The target is a cold shock CspA family protein from Sphingomonas.

Target sequence: MERHGMFETGKVKWYNECKGVGFITPDAGGEDVPFRLPAMHAAGIKTVAEGQRLAFEARIGNRGLEAVAIKLA

Starting minibinder sequence: MSRRERRRIIRQLERSFRKLARKLRRLKGKISKDEKREMIEDFEDWLDMYLAYAPGDRRVERVIRRLKRKLRRLA

Predicted starting complex, target first:
């Protein structure tokens, strides 16, 4: 419980390997969160399937909401 | 894509654009031209993720095209 991780849980809504883009529907609700391949590859994840549960860290910066780190939940 | 999903996406894109526009207004005179360009390009890259998700959706594409035009005016 001492971790200050920012990971939320959700399910893969859509993933296109050729374009390197995916979307996650958060379990907590709200807007779907896009991600690109680098968010997956840092955790050693090669691919995902629609409906697969993931943990993700979302970032809000100068662009819209985006998942910047993903790991298997 | 459902009509509810399309509507949610469009609201998200427009809200995020308004947040960027407000931030750029607050930063007027406080960031370099290069920093401003990078912020705008980053936002455009983020918009392109939605093009990949909804290829051929006329409404989403129209909104993205409109927001890109507005971004060019901000640059």

All structures and binding effects here are computed predictions, and experiments might show otherwise.

The first mutant, D42P/M49I, is strongly disfavored by the calculation relative to the starting design. In the binder's second helix, M49 lies against target V21, P34, R36 and E66, while D42 only grazes target R63. The mutant cannot be placed reliably on the target. Proline may distort the helix, and branched isoleucine may fit poorly where flexible methionine sits, but the effects cannot be separated.

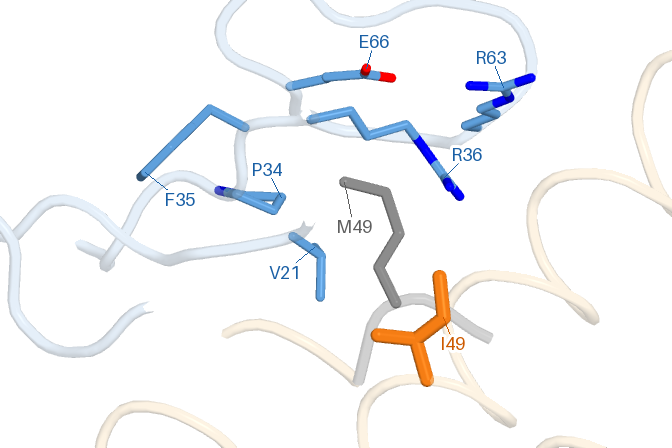
M49I near target V21, P34, R36 and E66, with the old side chain gray, the new one orange and target residues blue. The close-ups each come from a single predicted structure, whose polar contacts are dashed; the text follows the consensus of the predictions, so the two can differ.

K23T/Y50I is predicted to impair binding severely. In the incumbent, still the starting design, K23 of the first helix hydrogen-bonds to target N62, and Y50 of the second rests on target F23 and P34. No dependable binding mode emerges for the mutant, perhaps because threonine lacks lysine's reach and isoleucine lacks tyrosine's flat ring.

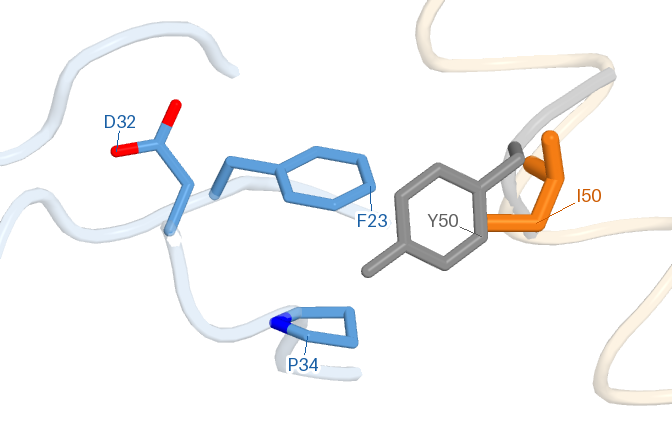
Y50I beside target F23, D32 and P34.

With D48W/M49Y, predicted affinity decreases sharply. Binder D48 only brushes target R36, but its neighbor M49 occupies the patch around target V21 and P34. Adjacent aromatic rings may be too bulky here, although the mutant's position is too uncertain to show a clash.

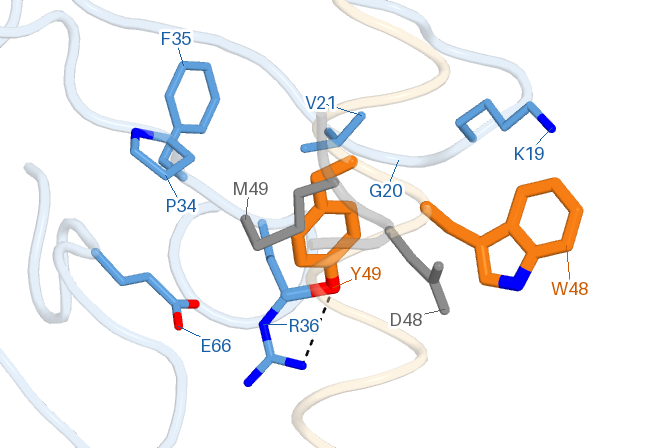
D48W/M49Y with target K19, V21, P34 and R36.

W46S/M49T comes out far behind in the prediction. Binder W46 packs against target R63 and G64 and hydrogen-bonds to the backbone of G64 and L65. Small polar residues at 46 and 49 would remove much of the second helix's packing surface, which may explain why no well-defined complex results.

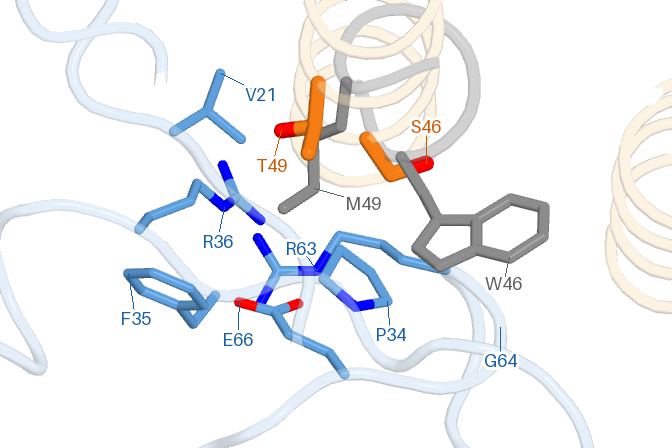
W46S/M49T among target V21, P34, R36, R63 and G64.

The modelled interaction gets much weaker with Q12E/A52Q. Binder Q12 packs against and hydrogen-bonds to target E31, whereas E12 merely skims target G64 and L65, plausibly repelled by E31. Binder Q52 keeps alanine's contacts with target K19 and V21 and adds W14, and binder Y53 gains a hydrogen bond to target D32. These additions evidently do not compensate.

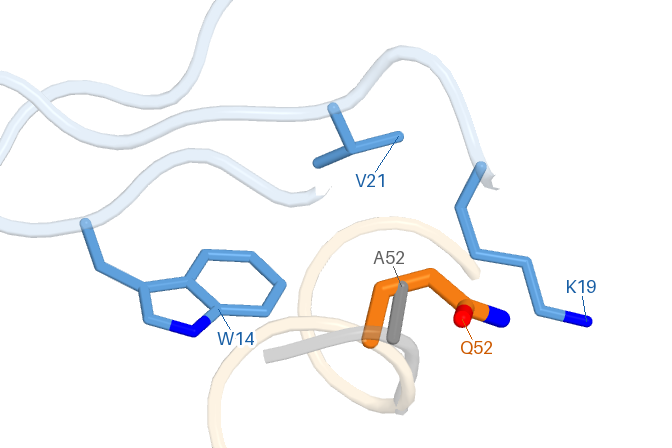
A52Q next to target W14, K19 and V21.

F43Y/A52Y is heavily disfavored by the calculation. Binder F43 packs against target R63, but Y43 has only glancing contact with N62 and R63. Binder Y52 meets target K19 and V21, as alanine does. Elsewhere, binder Y53 gains hydrogen bonds to target W14 and D32, while binder W46 loses its bond to the target G64 backbone. A larger residue at 52 may shift the helix, though neither mutant at this position isolates that effect.

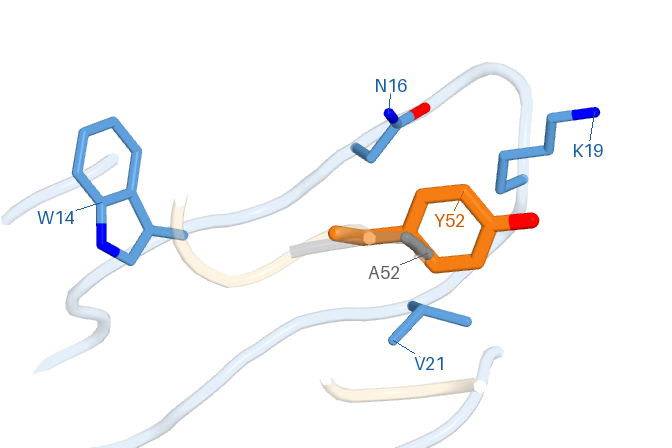
A52Y alongside target W14, N16, K19 and V21.

K19R/D42E is predicted to improve binding and becomes the incumbent. Binder K19, in the first helix, has no persistent target contact, whereas R19 reaches target I60. Where binder D42 grazes target R63, E42 packs against it, forms a backbone hydrogen bond with it and hydrogen-bonds to target N62. Longer side chains seem to suit this target loop, although either mutation could supply the gain.

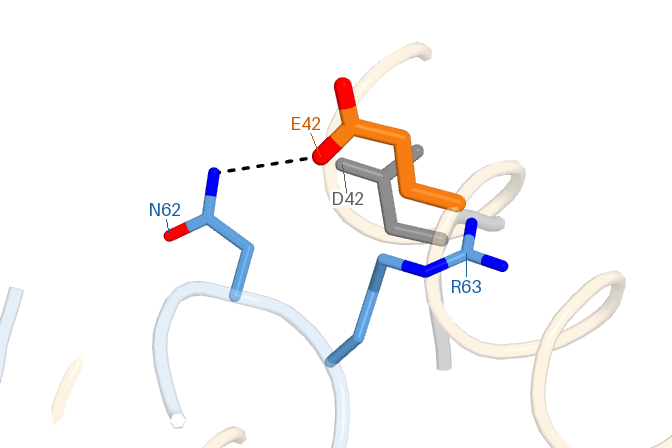
D42E with target N62 and R63.

F43E/Y53R falls far behind the new incumbent in the prediction. Binder F43 lies against target R63, while binder Y53 packs against target K13, W14 and F23 and hydrogen-bonds to K13. The mutant has no reliable placement. Arginine probably matches that aromatic patch poorly and brings positive charge near target K13, though losing the ring at 43 may also matter.

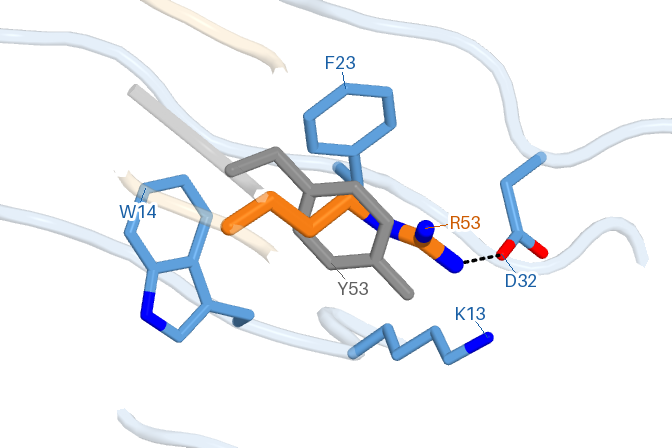
Y53R near target K13, W14, F23 and D32.

For R19Y/D45Q, predicted affinity decreases greatly. Binder Y19 retains contact with target I60 and adds G61. Binder D45, however, forms salt bridges with target R36 and R63, and neutral Q45 scarcely reaches R36. The backbone hydrogen bond between binder E42 and target R63 disappears, and binder W46 trades its bond to the target G64 backbone for one to R63. Lost charge pairing and rearrangement along this loop are both plausible causes.

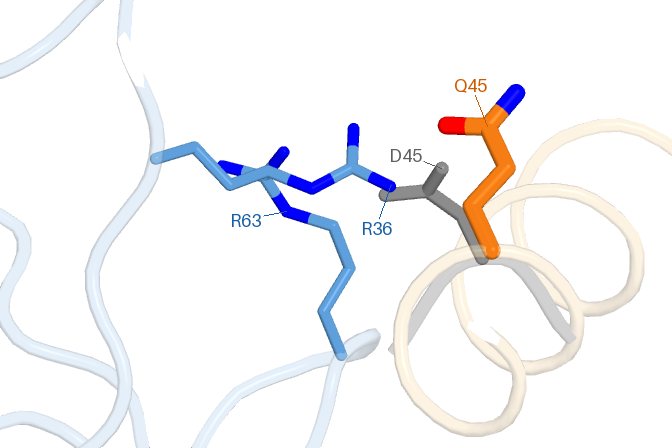
D45Q beside target R36 and R63.

E5H/E42P makes the modelled interaction far weaker. Binder E5, in the first helix, forms a salt bridge with target K13 despite the nearby like charge of target D32, and H5 hardly engages either. Binder P42 still packs against target R63 but lacks glutamate's hydrogen bonds, and binder A52 loses contact with target V21. Proline may again be straining the helix.

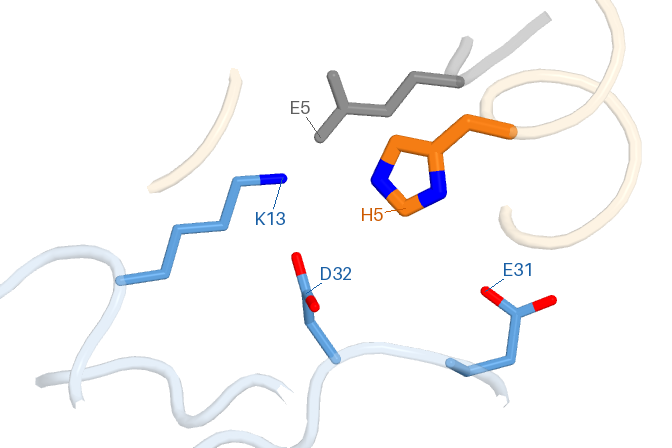
E5H with target K13, E31 and D32.

Q12V/E38Q comes out ahead in the prediction, and both mutations are carried forward. Binder V12 rests against target E31 just as Q12 does in the incumbent, and position 38 in the second helix makes no lasting target contact before or after. The contacts do not explain the gain.

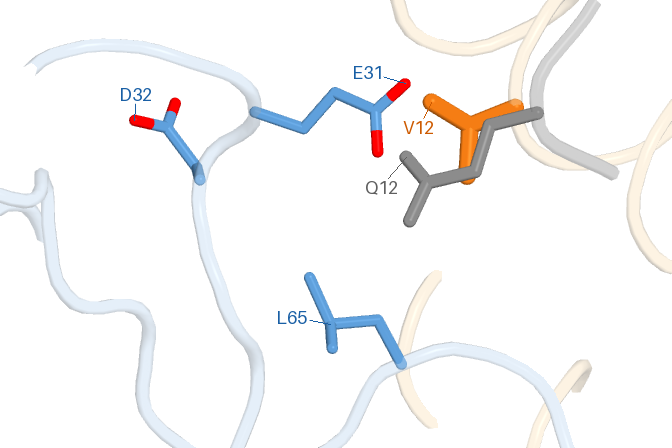
Q12V near target E31, D32 and L65.

The calculation strongly disfavors V12A/E42I, and finds no trustworthy arrangement for the complex. Alanine offers less surface to target E31 than valine does. Isoleucine cannot make side-chain hydrogen bonds, so it is probably a poor substitute for binder E42 beside the polar target residues N62 and R63.

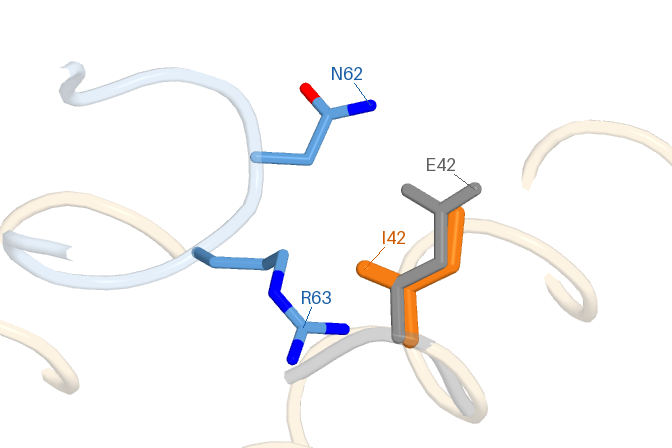
E42I laid onto the earlier design's pose, with target N62 and R63.

E42D/F43Y is predicted to impair binding, though less drastically. Binder D42 keeps the backbone hydrogen bond with target R63 but gives up packing against it and bonding to target N62. Binder Y43 packs against R63 as phenylalanine does. The cost could come from the shorter acid, the added hydroxyl or their combination.

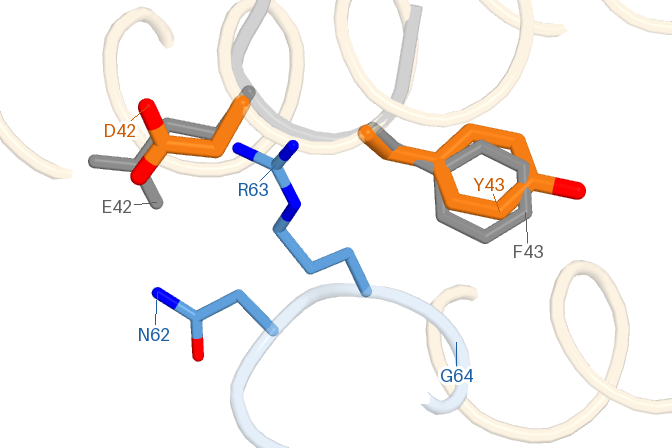
E42D/F43Y alongside target N62, R63 and G64.

R15V/E42D leaves predicted affinity about the same, so the incumbent stays. Valine removes binder R15's marginal contact with target E31. Binder D42 again loses the bond to target N62, but here keeps both its packing and its backbone bond with R63. Unless R15V masks a loss, aspartate is tolerable at 42, which casts suspicion on F43Y in the preceding mutant.

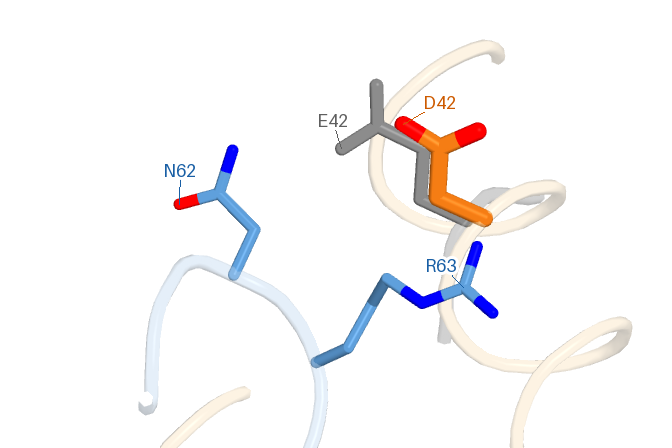
E42D next to target N62 and R63.

With R15E/S16D, the modelled interaction gets much weaker. These first-helix residues only brush the target in the incumbent, R15 at target E31 and S16 at target G64, yet the mutant finds no convincing binding mode. Repulsion from target E31 and aspartate's low helix propensity are possible reasons.

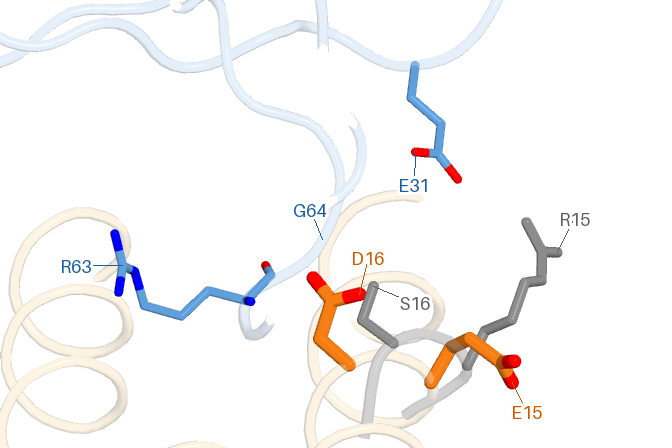
R15E/S16D with target E31, R63 and G64.

K28R/P55E is favored by the calculation and becomes the incumbent. Both positions lie in binder loops and previously make no sustained target contact. R28 still makes none, but E55 forms a salt bridge with target K19, while binder Y53 loses its packing and hydrogen bond with target K13. The new charge pair is the likeliest explanation, although P55E is not tested alone.

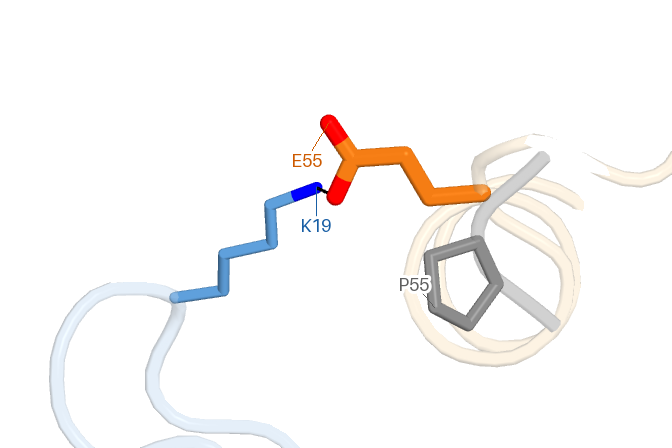
P55E beside target K19.

R59E/L71A comes out roughly level in the prediction and is not retained. Neither position, both in the binder's third helix, steadily touches the target before or after. Binder F43 nevertheless loses its packing against target R63, and binder D45 loses its salt bridges with target R36 and R63. The unchanged outcome cautions against treating those contacts as indispensable.

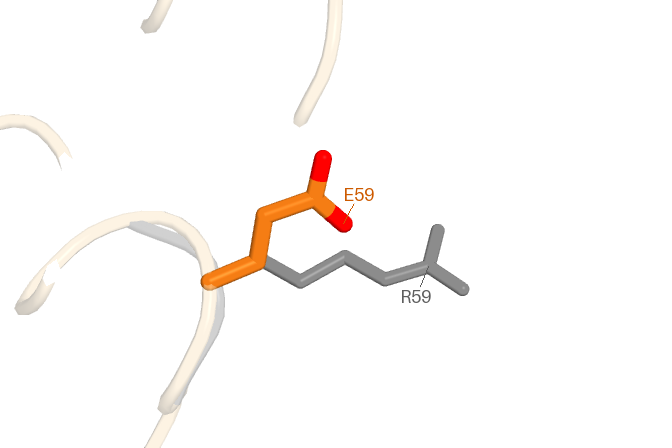
R59E, with no target residue close enough to be drawn.

The best design overall carries Q12V/K19R/K28R/E38Q/D42E/P55E. It comes out far ahead of the starting design in the prediction, with a confidently modelled interface.

Final sequence: MSRRERRRIIRVLERSFRRLARKLRRLRGKISKDEKRQMIEEFEDWLDMYLAYAEGDRRVERVIRRLKRKLRRLA

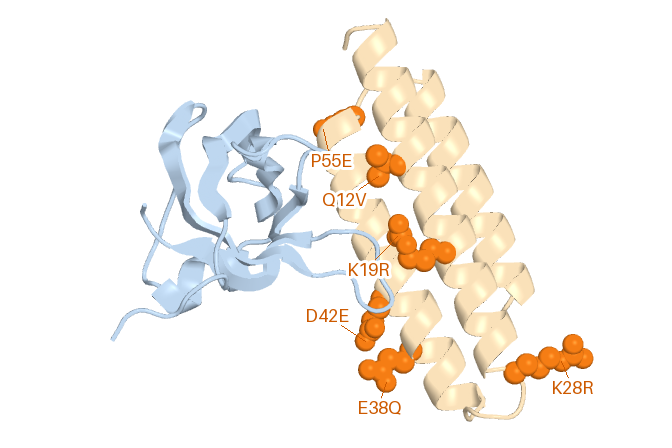
The whole final complex, with the target pale blue, the binder pale orange and side chains that differ from the start as orange spheres.

For this target, the predictions favor a helix that presents aromatic and flexible nonpolar side chains: binder W46 against target R63 and G64, M49 against V21 and P34, Y50 against F23 and P34, and Y53 against W14 and F23. They also favor keeping phenylalanine at binder position 43 and a small alanine at 52. Around this core, acidic binder residues meet basic target residues, with E5 at K13, E42 at R63, D45 at R36 and R63, and E55 at K19. Aspartate may also serve at 42. From the binder's first helix, V12 packs against target E31, while the long side chains of R19 and K23 reach target I60 and N62.

The predictions argue against proline or isoleucine at binder position 42, replacing the core aromatics or methionine, enlarging residue 52, removing the acids at 5 and 45, and placing acids near target E31. Because every mutant changes a pair of residues, each of these preferences for a single position remains an inference.